Target, a petrobactin-like siderophore synthesis protein or one domain of it: MTEEKAITLLYDILEKHLNLPAIDAFHKEARLNEDLCMDSVMILQLILHLEVDYGIEVPDDELAPNDFYTVSSLAQFISSVTKQSSIGDML

Starting nanobody (VHH): QVQLVESGGGVVQPGRSLRLSCAASGFTLRRAIMGWYRQAPGKQRELVASILIILDMTNYADSVKGRFTISRDNSKNTMYLQMNSLKPEDTAVYYCAKWGPESTTVEIDYWGQGTQVTVSS

In silico complex, binder last:
Amino acid sequence: MTEEKAITLLYDILEKHLNLPAIDAFHKEARLNEDLCMDSVMILQLILHLEVDYGIEVPDDELAPNDFYTVSSLAQFISSVTKQSSIGDML
Amino acid sequence: QVQLVESGGGVVQPGRSLRLSCAASGFTLRRAIMGWYRQAPGKQRELVASILIILDMTNYADSVKGRFTISRDNSKNTMYLQMNSLKPEDTAVYYCAKWGPESTTVEIDYWGQGTQVTVSS
Repeated sequence: MTEEKAITLLYDILEKHLNLPAIDAFHKEARLNEDLCMDSVMILQLILHLEVDYGIEVPDDELAPNDFYTVSSLAQFISSVTKQSSIGDML
Repeated sequence: QVQLVESGGGVVQPGRSLRLSCAASGFTLRRAIMGWYRQAPGKQRELVASILIILDMTNYADSVKGRFTISRDNSKNTMYLQMNSLKPEDTAVYYCAKWGPESTTVEIDYWGQGTQVTVSS
């Protein structure tokens, strides 16, 4: 999946599933904690929605704090892990 | 069996420090969040601090930011709350809690018994 598609997917999760109060501050350079006010529960919920609802497997040993710093860094992470196992690269 | 045991509470004067401990046993934690809640008399239990274990990601209530620090020692399977510059409004029973990652609605699945912190002159 492309980075742009991952950003759209993240917006949909945060808006629809997490009902993020700060969703209006969403943009690719927004910091998840400082700008979007996401706490640890919301971050864990986000990871679980990626796996459960979208079939995006996120191995524990591939999770790093820097991947969860901004929308862009997380979208790049999602793009990276989906290129290894997803047919999305072919669509 | 999962157990969470708090210790380190007590009576202290304003401006002093306490360190709470939460000894955990009986679980393998991969995507759990550990945290501290507090409940003052007549108030609802409120989140004080949390840590997402795998990312070492912390969060704090605004009322304790800069004064309280959550940390862990994996070798002792213990979580800590360092409470500095204590104020009378910090008086509460402090509870250790564990969130389980079994569903997308991440929920607390275990509580400790609580430890009393009293800040008074």

The site was largely helical. Target V41, I43, L44, I47, L48 and V52 formed a hydrophobic stretch, joined by L63, P65 and F68 and bordered by polar and acidic residues. All structures and binding effects described here were computed, so however plausible, they remain predictions. Numbering is sequential along each chain, without an antibody scheme, and every substitution is in the binder. The starting design, the first lead, could not be placed reliably on the target.

## Design 1: M57R

With M57R in CDR2, the complex was predicted to be looser than with the starting design. Neither had a dependable pose, so no contact explained the cost of trading methionine for a charged side chain.

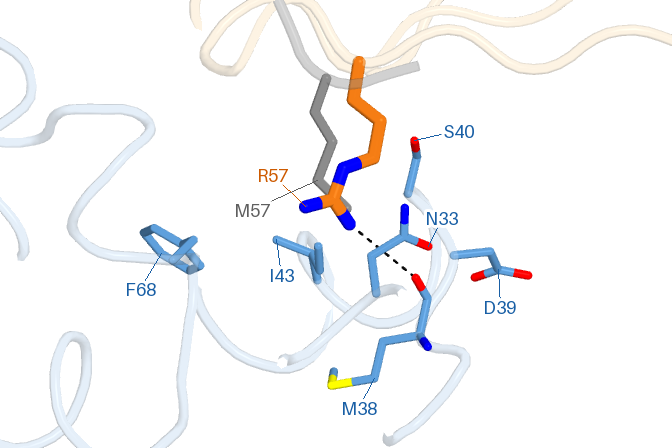
M57R, with the old side chain gray, the new one orange, and target residues including D39, I43 and F68 blue. These views use one predicted model apiece and draw its polar contacts as dashes; the text goes by what most predictions agree on, which may be fewer bonds.

## Design 2: T58S

T58S in CDR2 had essentially no effect on predicted binding and was not kept. Removing the methyl group left the binder's placement uncertain.

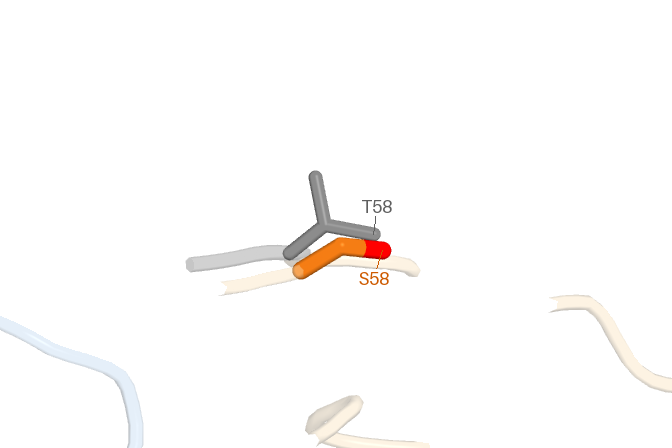
T58S, with no target residue near enough to draw.

## Design 3: R31Y

The point about R31Y in CDR1 was that it weakened the modelled interaction relative to the start. A flexible cation became an aromatic ring, but there was no trustworthy pose to interpret.

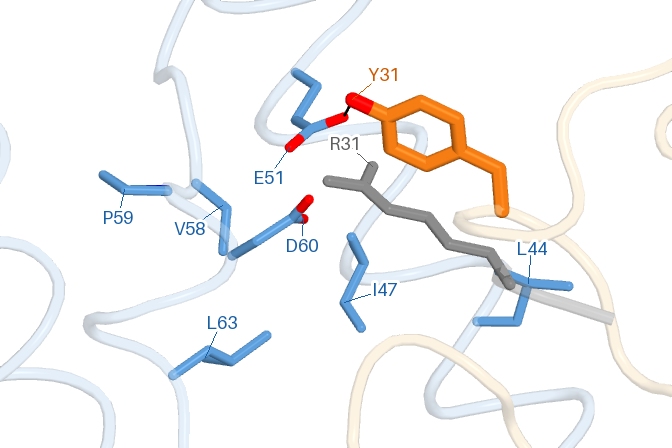
R31Y near target L44, I47, E51 and L63.

## Design 4: R31W

The R31W complex was also predicted to be looser than the starting one, which remained the current lead. Placement was still unresolved, though two aromatic losses suggested that arginine's charge or flexibility mattered.

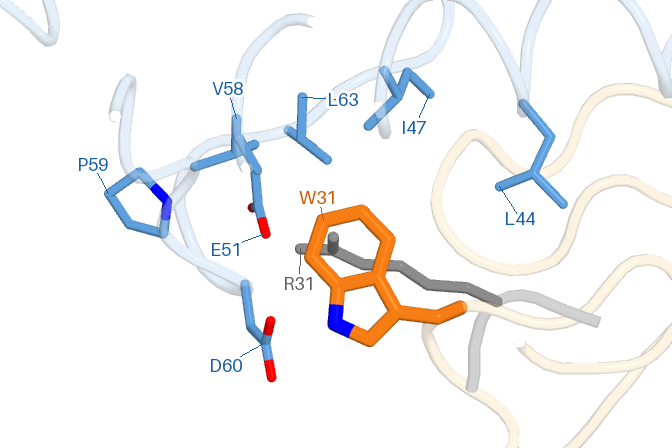
R31W near target L44, I47, E51 and L63.

## Design 5: I33V

I33V in CDR1 greatly improved predicted binding and became the current lead. The binder now took a well-defined pose, with V33 against target S40, V41 and L44. Valine keeps isoleucine's hydrophobic, branched character with one carbon fewer, so it probably fitted against the helix where isoleucine was too long.

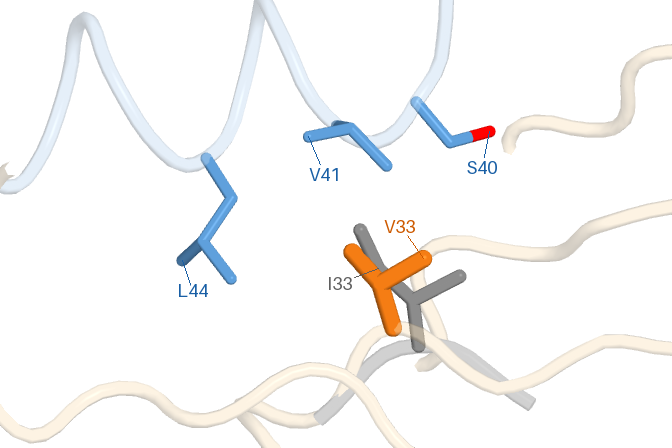
I33V beside target S40, V41 and L44.

## Design 6: W99D

What W99D in CDR3 did was weaken the modelled interaction severely. Tryptophan had rested on target V41, and with aspartate the binder could no longer be placed reliably. A short carboxylate was presumably poor cover for that hydrophobic side chain.

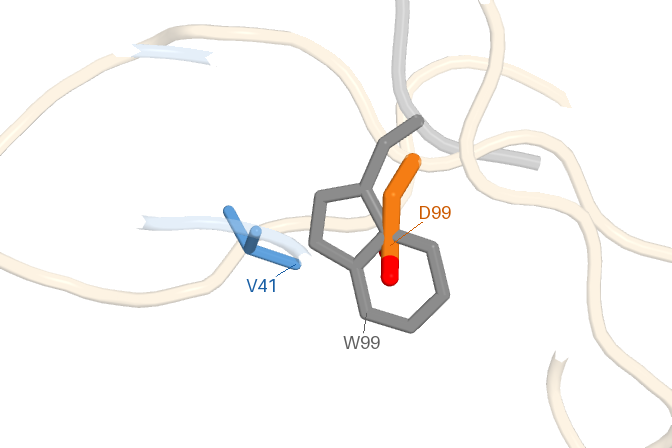
W99D beside target V41.

## Design 7: N59G

With N59G in CDR2, the predicted complex was looser than the current lead's. Asparagine had lain against target D39 and hydrogen-bonded to both the backbone and side chain of target S40. Glycine kept no lasting contact, and losing those bonds was the likely cost.

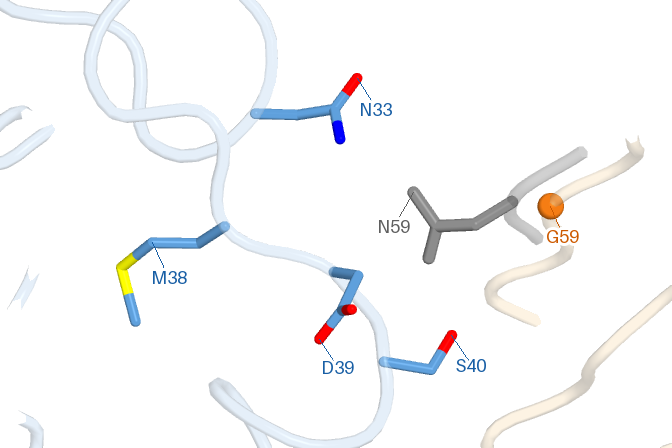
N59G near target N33, M38, D39 and S40.

## Design 8: T104H

T104H in CDR3 weakened predicted binding. Threonine had nestled against target L48, H49 and V52, of which histidine kept only V52 while adding a hydrogen bond to target D53. That bond apparently did not repay the lost packing.

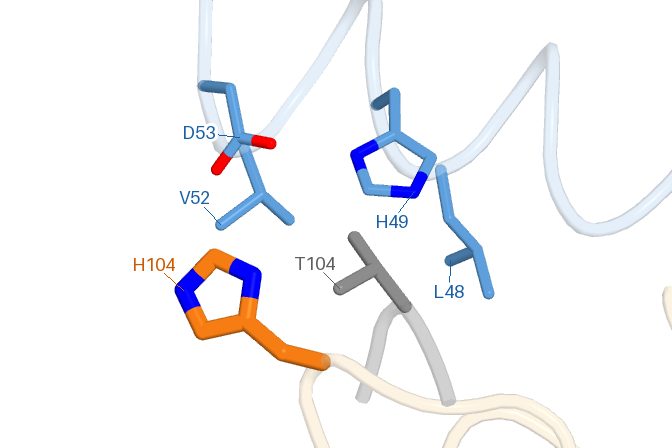
T104H beside target L48, H49, V52 and D53.

## Design 9: L55H

The result of L55H in CDR2 was a far weaker modelled interaction. Leucine had sat among target L63, A64, P65 and F68, whereas the histidine design had no dependable pose. This nonpolar patch probably had little to offer a polar ring.

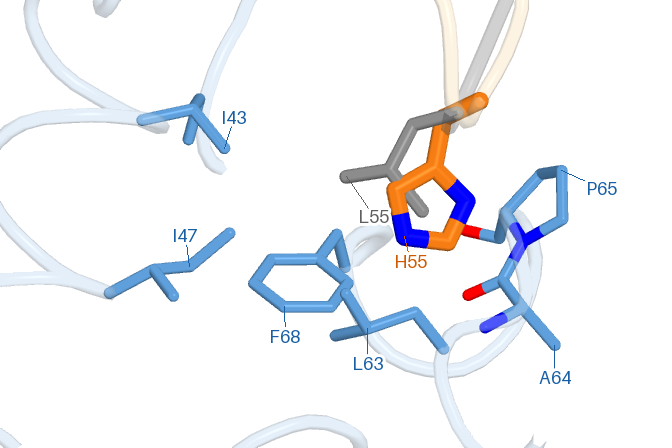
L55H laid onto the earlier design's pose, near target L63, A64, P65 and F68.

## Design 10: T58L and T104L

The complex bearing T58L and T104L was predicted to be looser than the current lead's. Binder position 58 lost its faint contact with target S40. L104 kept target L48 and made a backbone hydrogen bond to target Q45, but gave up target H49 and V52. Elsewhere, binder S50 gained a hydrogen bond to target S40, while binder V106 came off target L44 and Q45. Disturbed CDR3 packing was a plausible cause, though neither substitution was tested alone.

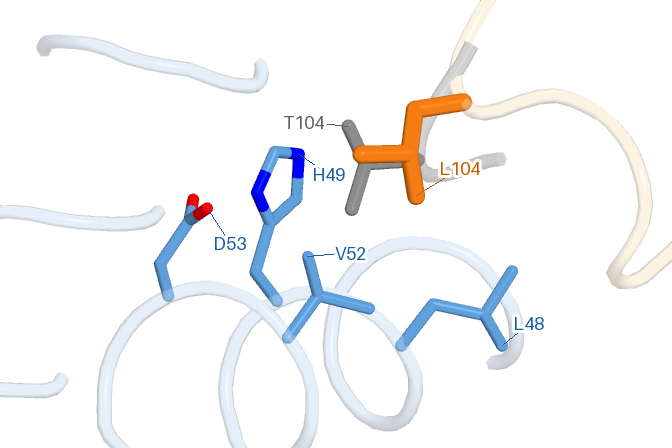
T104L beside target L48, H49, V52 and D53.

## Design 11: P101E

P101E in CDR3 improved predicted binding and joined I33V in the current lead. Proline and glutamate both only grazed target L48, so the contacts did not explain the gain. Removing proline's backbone restraint may have helped the loop settle.

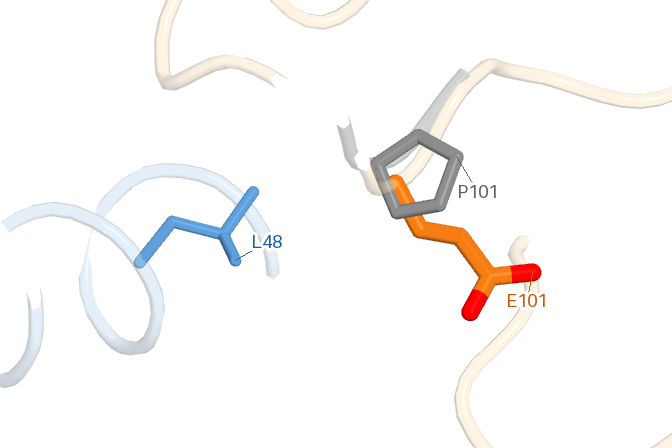
P101E beside target L48.

## Design 12: L55I and T104P

Taken together, L55I and T104P left the modelled interaction about where it was, and neither was kept. I55 held target A64, P65 and F68 but not L63, while P104 matched threonine's contacts with target L48, H49 and V52. Similar-sized replacements seemed tolerable, although opposing effects could have cancelled.

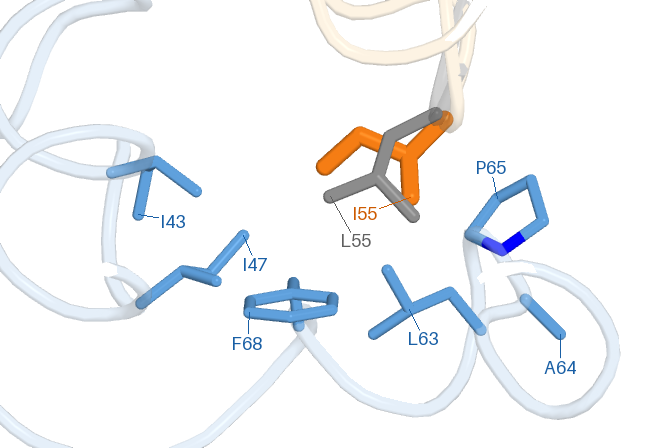
L55I near target L63, A64, P65 and F68.

## Design 13: T104F

With T104F, the predicted complex was far looser than the current lead's. Yet phenylalanine kept target L48, H49 and V52, reached target D53 and made a backbone hydrogen bond to target Q45. Binder L52 also gained a backbone hydrogen bond to target S40. The contacts did not account for the loss, but alongside the histidine and leucine designs, it suggested that bulk at 104 strained the fit.

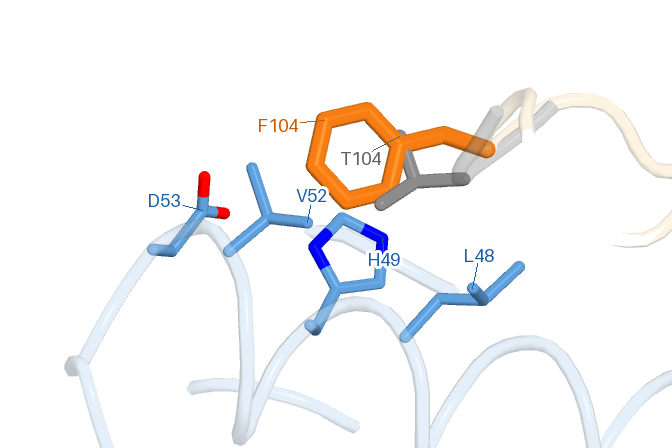
T104F beside target L48, H49, V52 and D53.

## Design 14: M57W

M57W improved predicted binding and was carried into the current lead. Methionine had touched target I43 and made a backbone hydrogen bond to target S40. Tryptophan kept both, spread across target L32, N33, D39, S40 and F68, and hydrogen-bonded to the backbone of target M38. Binder S50 also gained a hydrogen bond to target S40. The indole probably suited this partly polar patch by offering a broad face and an NH donor without arginine's charge.

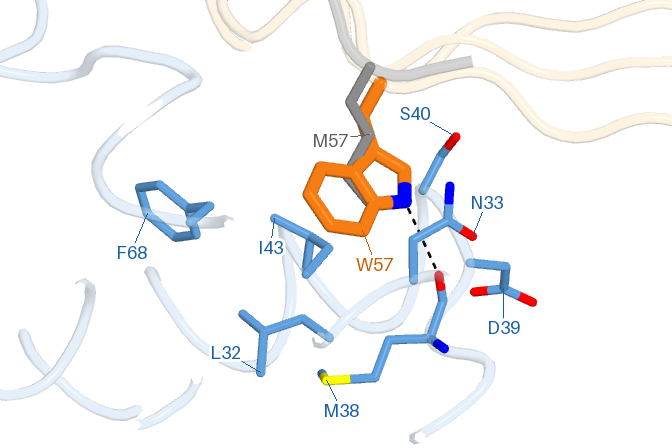
M57W among target L32, N33, M38, D39, S40, I43 and F68.

## Design 15: E101F and V106Q

The combined effect of E101F and V106Q in CDR3 was a much weaker modelled interaction. F101 pressed on target L44 and L48, which glutamate had only brushed. However, V106 had covered target V41, L44 and Q45, and glutamine retained only the last. Binder R31 exchanged target L44 for D60, and binder T104 lost target L48. A polar residue at 106 may have spoiled the hydrophobic packing, but the ring at 101 could equally have displaced its neighbours.

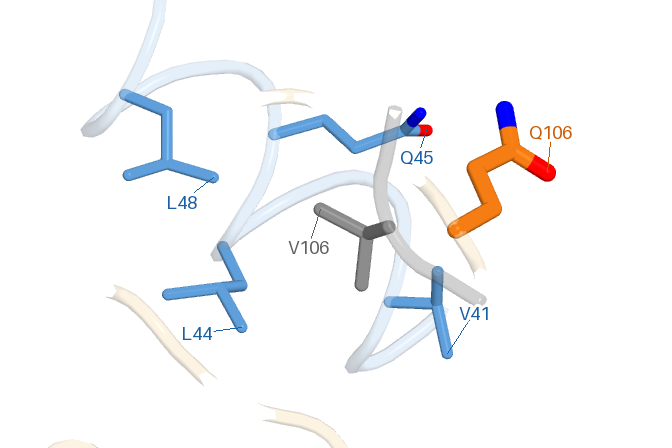
V106Q beside target V41, L44, Q45 and L48.

## Design 16: A32V and S103G

The complex bearing A32V in CDR1 and S103G in CDR3 was predicted to be tighter than the current lead's, and both were kept. Binder position 32 made no persistent target contact before or after, and G103 merely skimmed target V52 as well as the L48 that serine had brushed. The benefit may have been indirect, since binder R31 gained packing against target I47, and binder E101 settled onto target L44 and L48. Neither substitution could be credited alone.

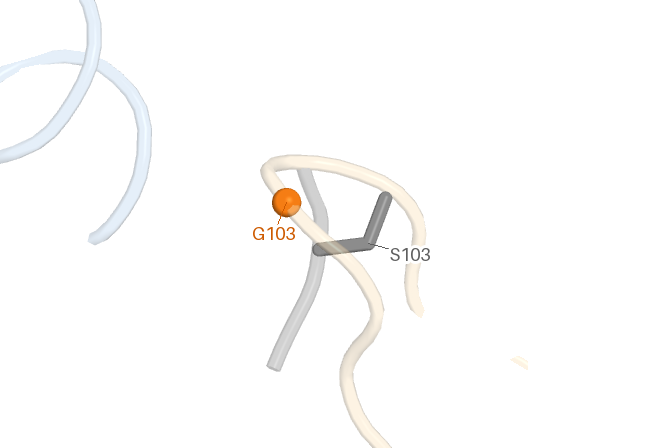
S103G, with no target residue near enough to draw.

## The best design

Design 16 ranked highest, carrying A32V, I33V, M57W, P101E and S103G. Its interface was confidently modelled, and its predicted binding was far better than the start's.

Its sequence: QVQLVESGGGVVQPGRSLRLSCAASGFTLRRVVMGWYRQAPGKQRELVASILIILDWTNYADSVKGRFTISRDNSKNTMYLQMNSLKPEDTAVYYCAKWGEEGTTVEIDYWGQGTQVTVSS

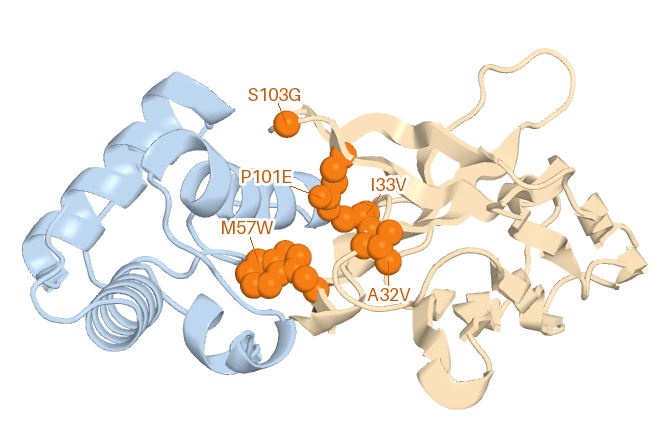
The final complex, with the target pale blue, the binder pale orange and side chains that differ from the start as orange spheres.

## What this target wants

The predictions favored compact side chains against the target helix running from S40 to V52: valine at binder 33 and 106, and threonine, or perhaps proline, at 104. Large rings suited binder 99, over target V41, and 57, between target I43, F68 and the neighbouring loop. The target's L63 to F68 patch favored an aliphatic residue at binder 55, with binder L52 and I54 adding packing nearby.

Polar contacts framed this core in the best model. Binder S50, N59 and the W57 backbone hydrogen-bonded to target S40. Binder R30 formed salt bridges with target D60 and D61, and binder R31 with target E51. Glutamate was preferred to proline at binder 101, and V32 with G103 helped as a pair.

In the binder, the predictions argued against isoleucine at 33, bulk at 104, aromatics at 31, arginine at 57 and glycine at 59. They also disfavored polar replacements at the hydrophobic contacts 55 and 99, and possibly 106.